Interviewer: An arginine projects from a helix at the heart of this site. The target is a winged helix-turn-helix transcriptional regulator from the TACK group, and the binder is a nanobody, numbered sequentially.

Target: MPCGRRSTRKEKPVEGGKEGAKLDDLSKKILDTMKKLGKPVKCGDIAKELGVPVQQVTGKMRSLMKSGLVKKGEGGTYTLA

Starting nanobody: QVQLVESGGGLVQAGGSLRLSCAASRSTITPLIMGWYRQAPGKQRELVADIDIGGDTMYADSVKGRFTIARDNAKNTAYLQMNSLKPEDTAVYYCNAEFDDPDIGELWGQGTQVTVSS

Backbone model:
Amino acid sequence: MPCGRRSTRKEKPVEGGKEGAKLDDLSKKILDTMKKLGKPVKCGDIAKELGVPVQQVTGKMRSLMKSGLVKKGEGGTYTLA
Amino acid sequence: QVQLVESGGGLVQAGGSLRLSCAASRSTITPLIMGWYRQAPGKQRELVADIDIGGDTMYADSVKGRFTIARDNAKNTAYLQMNSLKPEDTAVYYCNAEFDDPDIGELWGQGTQVTVSS
Repeated sequence: MPCGRRSTRKEKPVEGGKEGAKLDDLSKKILDTMKKLGKPVKCGDIAKELGVPVQQVTGKMRSLMKSGLVKKGEGGTYTLA
Repeated sequence: QVQLVESGGGLVQAGGSLRLSCAASRSTITPLIMGWYRQAPGKQRELVADIDIGGDTMYADSVKGRFTIARDNAKNTAYLQMNSLKPEDTAVYYCNAEFDDPDIGELWGQGTQVTVSS
């Protein structure tokens, strides 16, 4: 029987529960950017600020909305909840 | 001038299906997000489904497994396939599109009535 170790790399274990899922680095940067700007922002504005593709921001923003951390504003903008 | 051109909708019996379409006409810019919200009399407008430019989808819990949203980026068009319709799905359905463009921002359709009879 193996001594309880593996020589090959494995995928990381599942992180905490999905409802209490920890924020990844991009989501934290999005929230910090929104806090810094202090006004309703579009995903494109955040993408420019962070230097990332806008599609990554749209995905995270919608997840943050579902989590209740952001809300949709007018004109395609988002605000902190 | 960019406009959302909606089609589909109407009257259908419970258990039936409808397909909504929404095109961002005259736009050379692909919308970041397209989707539908709905509003029944006396209720607040609620998200039904949306789809982002990369094809990632979100659905309201009440429609999961019955509705499917898709988009054709070459035509700047989204489609909402609504199957297994229930009377509680009766509402005005509004197309929504969000753009990465400072002048456009966000557009709403005029609304399409969907009525599901028992």

Designer: Everything said here about structures and binding outcomes is computed, not measured. That arginine, target R62, initially forms salt bridges with three binder CDR2 aspartates, while CDR3 reaches target K72 on a strand.

Interviewer: What about the binder mutations L32→V + D52→Y + D56→E? L32 in CDR1 rests against target V54 and T58, and both aspartates pair with R62.

Designer: The design scores below the start, with no reliable pose. A smaller valine or bulky tyrosine may fit the helix poorly.

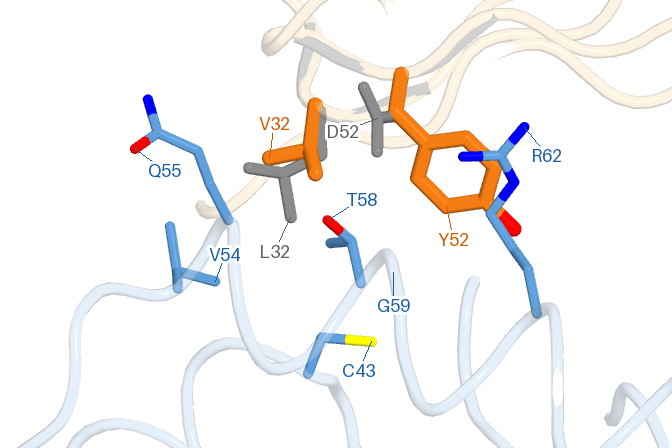
D52→Y and L32→V overlaid on the earlier pose near target V54, T58 and R62, with old side chains gray, new ones orange and target residues blue. Throughout, dashed lines are the polar contacts of just the one model drawn; a bond that most other predictions lack is treated as absent in the text.

Interviewer: And P102→T + E106→D in CDR3? P102's backbone hydrogen-bonds to target K42, while E106 pairs with K72 and contacts G75 and G76.

Designer: It scores about level, so the start stays. The pose shifts: T102 grazes target K42, D106 keeps only G76, and binder L32 leaves T58. The lost contacts seem dispensable.

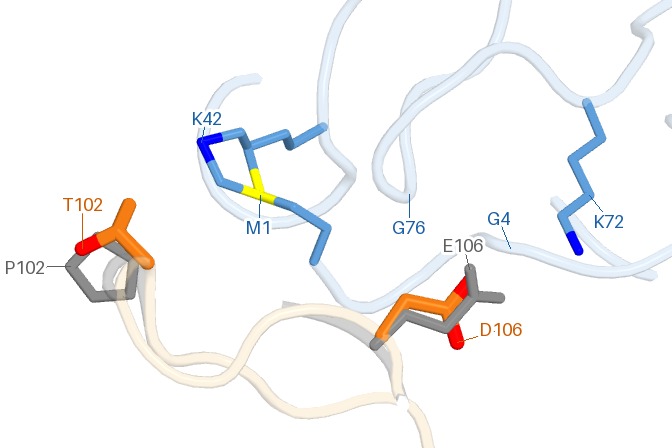
E106→D and P102→T near target K42, K72 and G76, with the old binder overlaid on the new pose.

Interviewer: D50→W replaces a salt bridge partner of target R62. What happens?

Designer: The calculation disfavors it, and the placement is uncertain. Tryptophan probably adds crowding while removing a useful charge.

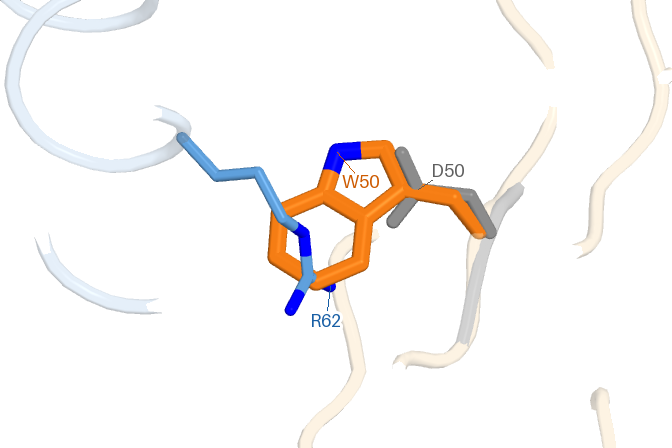
D50→W beside target R62, on the earlier pose.

Interviewer: What of P102→V, at the backbone bond to target K42?

Designer: It roughly ties and is not kept. No clear pose emerges, but proline appears unnecessary.

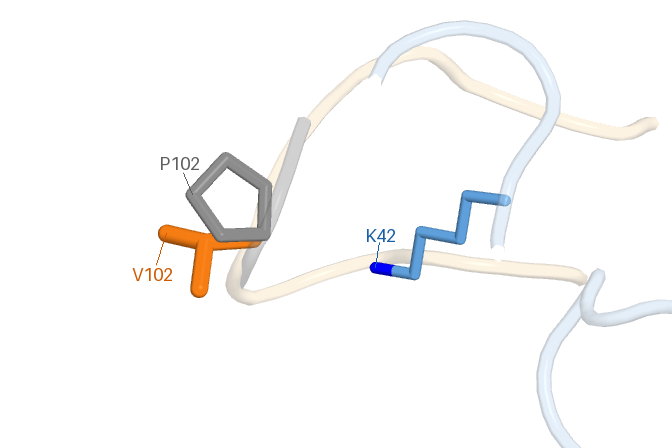
P102→V beside target K42.

Interviewer: M58→D + G105→S + E106→G? M58 lies against target R62 and K66, G105 skims K42 and G75, and E106 pairs with K72.

Designer: This scores below the start, without a dependable pose. Losing methionine's packing or loosening CDR3 could be responsible.

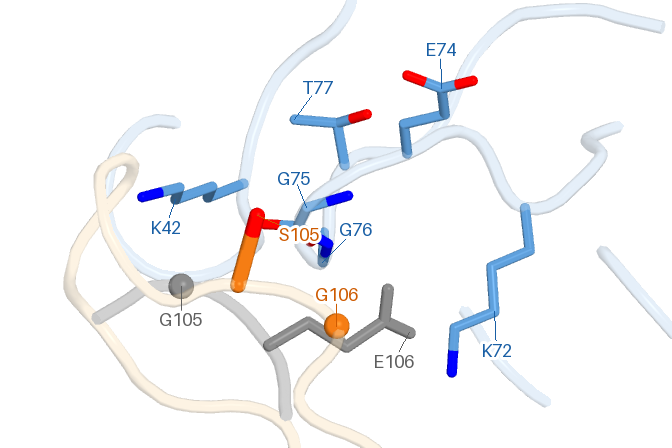
E106→G and G105→S near target K42, K72 and G75, on the earlier pose.

Interviewer: Take L32→M + I53→T + N96→R. L32 touches target V54 and T58, I53 touches Q55, and N96 hydrogen-bonds to K72.

Designer: It is disfavored, and its contacts are unresolved. The new arginine might repel target K72.

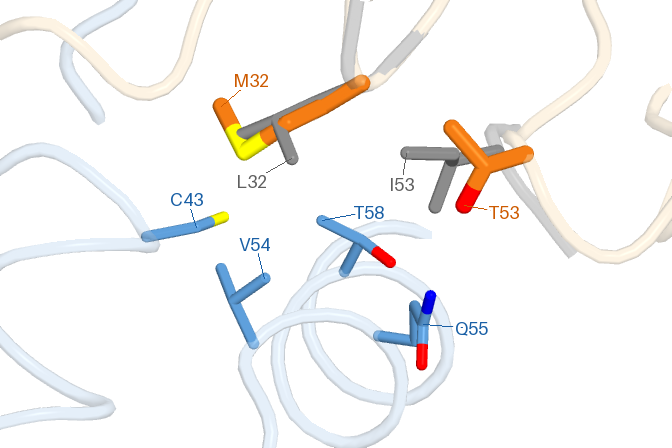
L32→M and I53→T near target V54, Q55 and T58, on the earlier pose.

Interviewer: How about D52→N + D101→G? D52 pairs with target R62, while D101 has no steady partner.

Designer: The result is essentially unchanged, and the start stays. Although the pose is uncertain, position 52 may not need a charge.

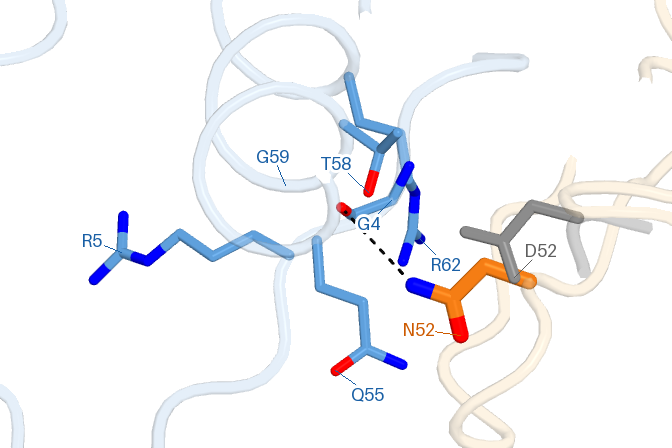
D52→N near target T58, G59 and R62.

Interviewer: M58→T + E98→P? M58 touches target R62 and K66, and E98 in CDR3 pairs with K72 and hydrogen-bonds to Y78.

Designer: The pair scores below the start and finds no convincing pose. Proline can make neither of glutamate's bonds, a plausible cause.

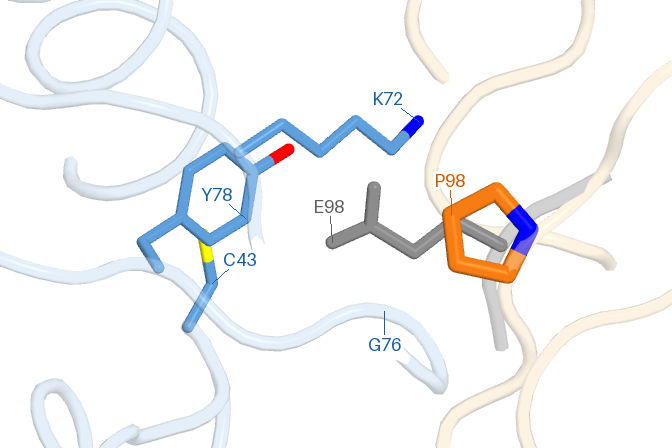
E98→P near target K72, G76 and Y78, on the earlier pose.

Interviewer: Consider N96→S + D100→L + E106→D. N96 and E106 engage target K72, and D100 brushes G44 and V54.

Designer: The calculation disfavors them, leaving the placement unclear. Thinning the polar contacts around target K72 may contribute.

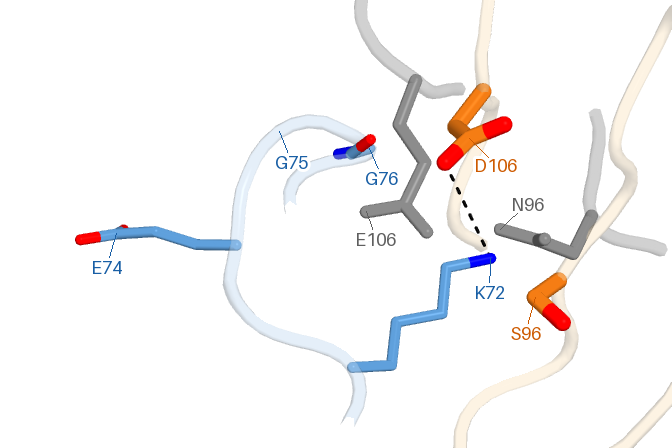
E106→D and N96→S near target K72, G75 and G76.

Interviewer: And I53→T + G54→L + G105→S? I53 touches target Q55, G54 has no steady contact, and G105 skims K42 and G75.

Designer: This scores above the start and becomes the running best. S105 hydrogen-bonds to target K42, T53 eases away from Q55, and L54 has no steady partner. Binder I33 gains target T58, and binder Y59 and D61 engage K66, while D56 loses its salt bridge. Serine's hydroxyl may help, but both S105 and T53 also appear in disfavored designs, so the credit is unclear.

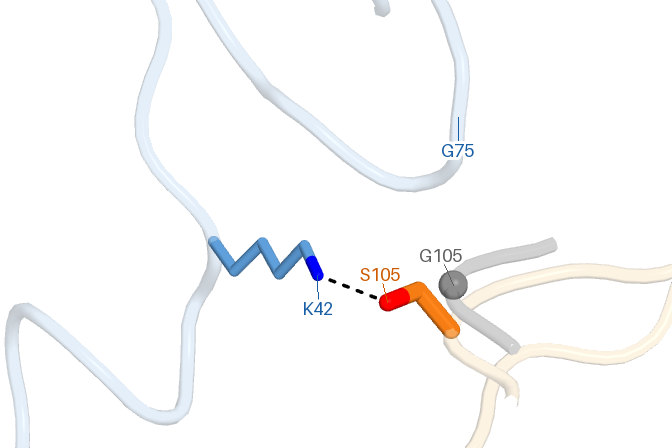
G105→S near target K42 and G75.

Interviewer: From there, L32→N + T57→I? L32 touches target V54, and T57 grazes R62.

Designer: It scores far below the running best, with no trustworthy pose. Polar asparagine probably suits the target's valine poorly.

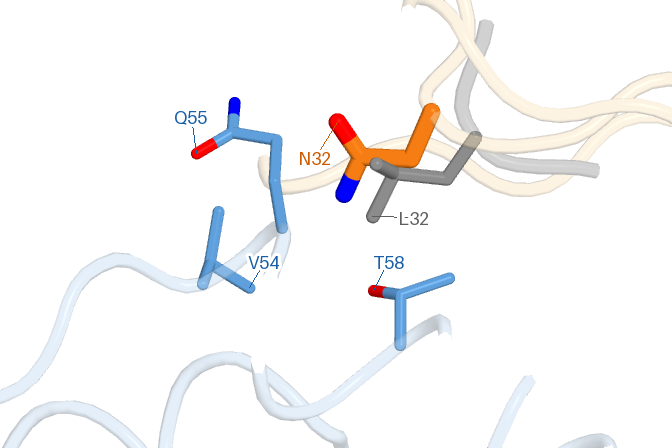
L32→N near target V54, Q55 and T58.

Interviewer: What about L32→F + D50→E, changing the contact with target V54 and a salt bridge to R62?

Designer: That is strongly disfavored, and the geometry is unresolved. Both mutations keep the general chemistry but add size, suggesting limited room.

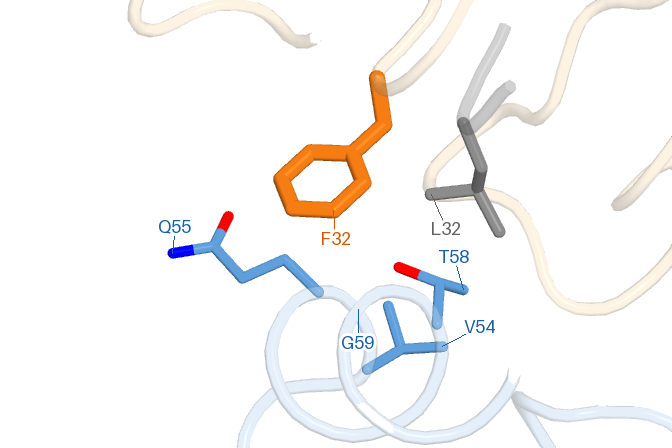
L32→F near target V54, Q55 and T58.

Interviewer: D52→E + T57→V? D52 pairs with target R62, which T57 only brushes.

Designer: It scores below the running best, lacking a clear pose. Glutamate may be too long, or threonine's hydroxyl may matter.

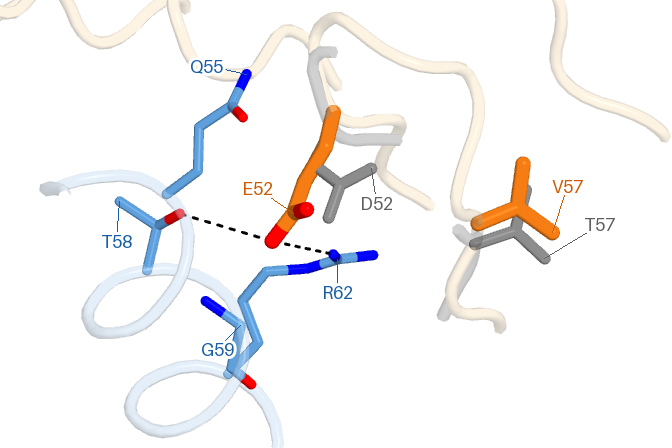
D52→E and T57→V near target T58, G59 and R62.

Interviewer: D100 now rests against target V54. How does D100→E fare?

Designer: The calculation disfavors it and cannot place it reliably. The charge is unchanged, so length is the likely problem.

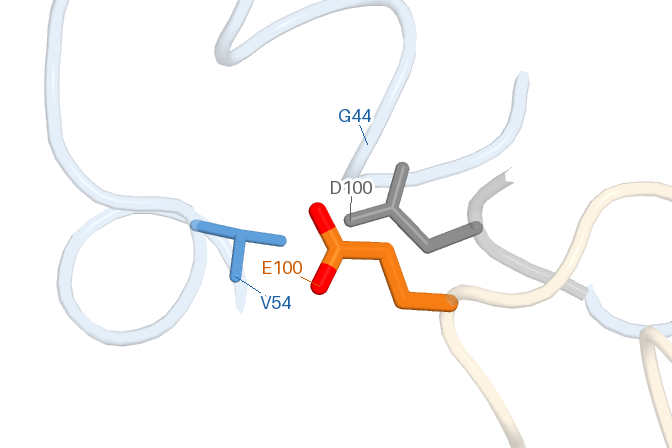
D100→E near target G44 and V54.

Interviewer: And D56→N, where the aspartate has a backbone hydrogen bond to target R62?

Designer: It scores far above the running best and replaces it. N56 settles against target G59. Binder Y37 and D50 gain bonds to target K72, and D52 trades its R62 salt bridge for a hydrogen bond to T58. Binder M58 leaves R62, and Y59 loses its bond to K66. Removing one charge from a cluster of acids plausibly eases repulsion and lets CDR2 reseat.

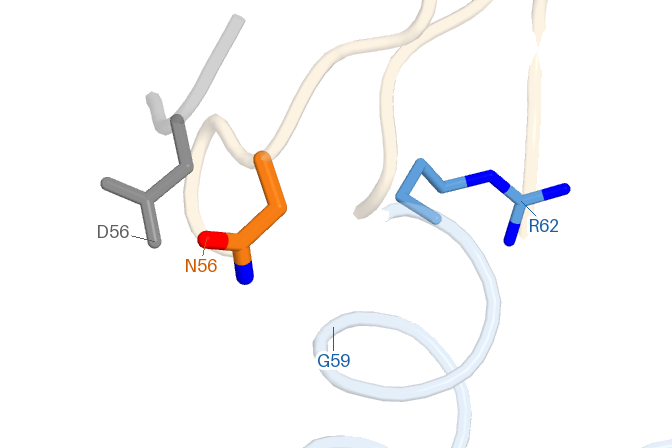
D56→N near target G59 and R62.

Interviewer: With N56 kept, what does E98→P do alone? E98 contacts target K72, G76 and Y78.

Designer: It is heavily disfavored, with no settled pose. Losing the salt bridge and hydrogen bond probably hurts, and proline may also distort the backbone.

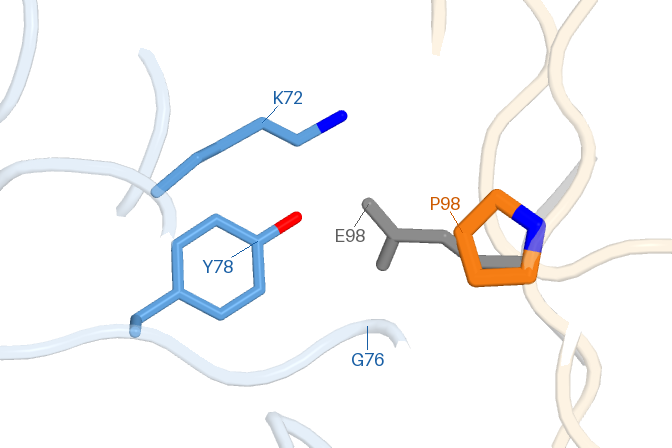
E98→P by target K72, G76 and Y78, on the earlier pose.

Interviewer: L32→W + M58→Y + S105→E? L32 touches target V54 and T58, M58 touches M65 and K66, and S105 hydrogen-bonds to K42.

Designer: The design scores below the running best. W32 swaps target T58 for G44, Y58 keeps methionine's partners, and E105 forms a salt bridge with K42. Binder I33, Y37 and E98 each lose an interaction. Tryptophan's bulk may be the cause, but the contacts do not settle it.

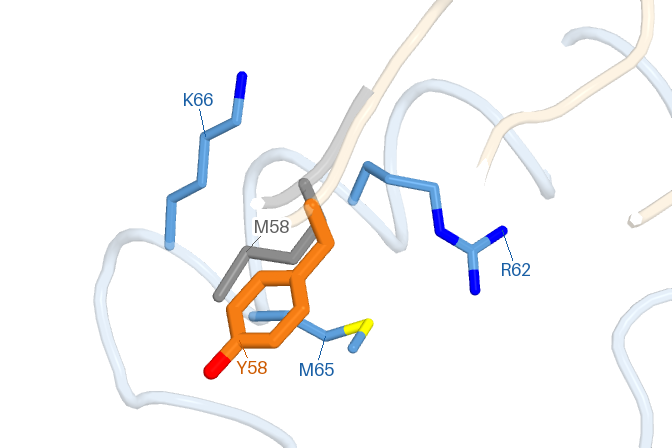
M58→Y near target R62, M65 and K66.

Interviewer: What of I33→S + T57→E + M58→N? I33 touches target T58 and R62, T57's backbone bonds to K66, and M58 touches M65 and K66.

Designer: It scores far below the running best, and its placement is doubtful. Making two hydrophobic side chains small and polar likely strips packing from the helix.

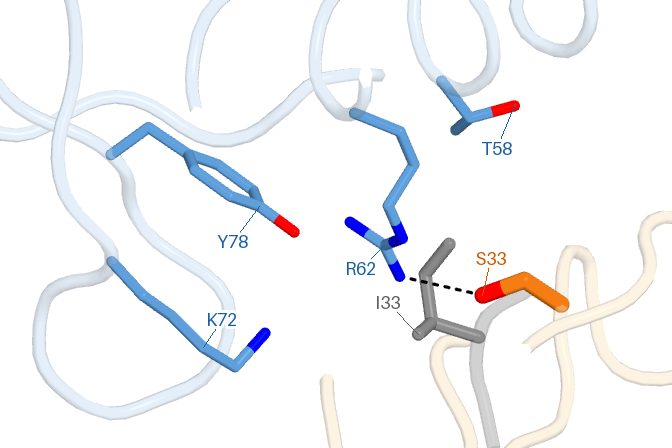
I33→S near target T58, R62, K72 and Y78.

Interviewer: And M58→Y + E106→T? M58 lies against target M65 and K66, while E106 touches G75 and bonds to G76's backbone.

Designer: The calculation favors it, and both mutations are kept. Y58 holds the same partners, and T106 hydrogen-bonds to target G75's backbone. Binder Y37, L47 and N56 gain packing against target E74, K72 and R62, respectively. Binder I33 leaves R62, and Y37 and E98 lose their hydrogen bonds to target K72 and Y78. Tyrosine may cover the helix better, or the shorter threonine may suit the glycine-rich turn.

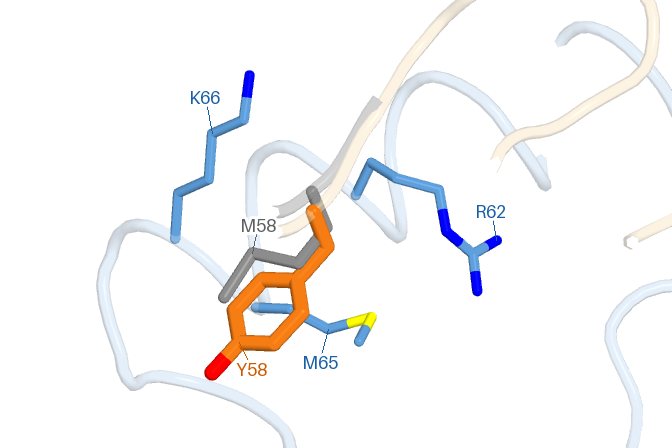
M58→Y beside target R62, M65 and K66.

Interviewer: Which design is best overall?

Designer: That one, which scores far above the start and has a confidently predicted interface. It carries I53→T + G54→L + D56→N + M58→Y + G105→S + E106→T.

Final nanobody: QVQLVESGGGLVQAGGSLRLSCAASRSTITPLIMGWYRQAPGKQRELVADIDTLGNTYYADSVKGRFTIARDNAKNTAYLQMNSLKPEDTAVYYCNAEFDDPDISTLWGQGTQVTVSS

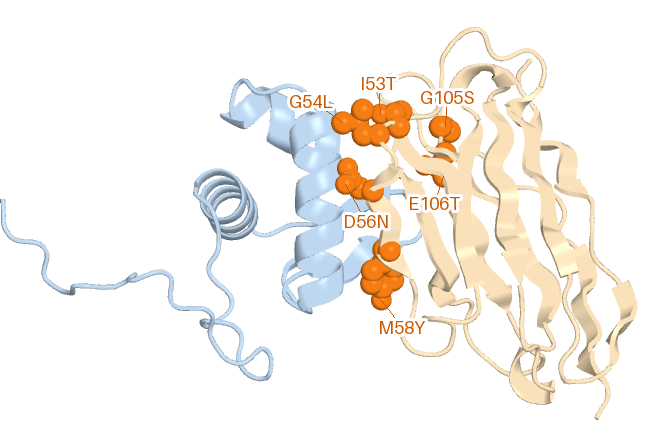
The final complex, with the target pale blue, the binder pale orange and side chains that differ from the start as orange spheres.

Interviewer: So what does this target want from a binder?

Designer: The predictions favor a few well-placed acids: binder D50 between target R62 and K72, and E98 against K72. Single mutations support both, and they also favor neutral asparagine at binder position 56 and the shorter aspartate at 100.

Combined mutations give weaker evidence. They point to binder L32 and I33 against target V54 and T58, and to tyrosine or methionine at binder 58 against target M65 and K66. Compact polar side chains suit binder 52 and 106, while 102 tolerates change. The predictions argue against proline at 98, extra bulk at 32, 50, 52 or 100, and small polar replacements for the hydrophobic residues that cover the target's helix.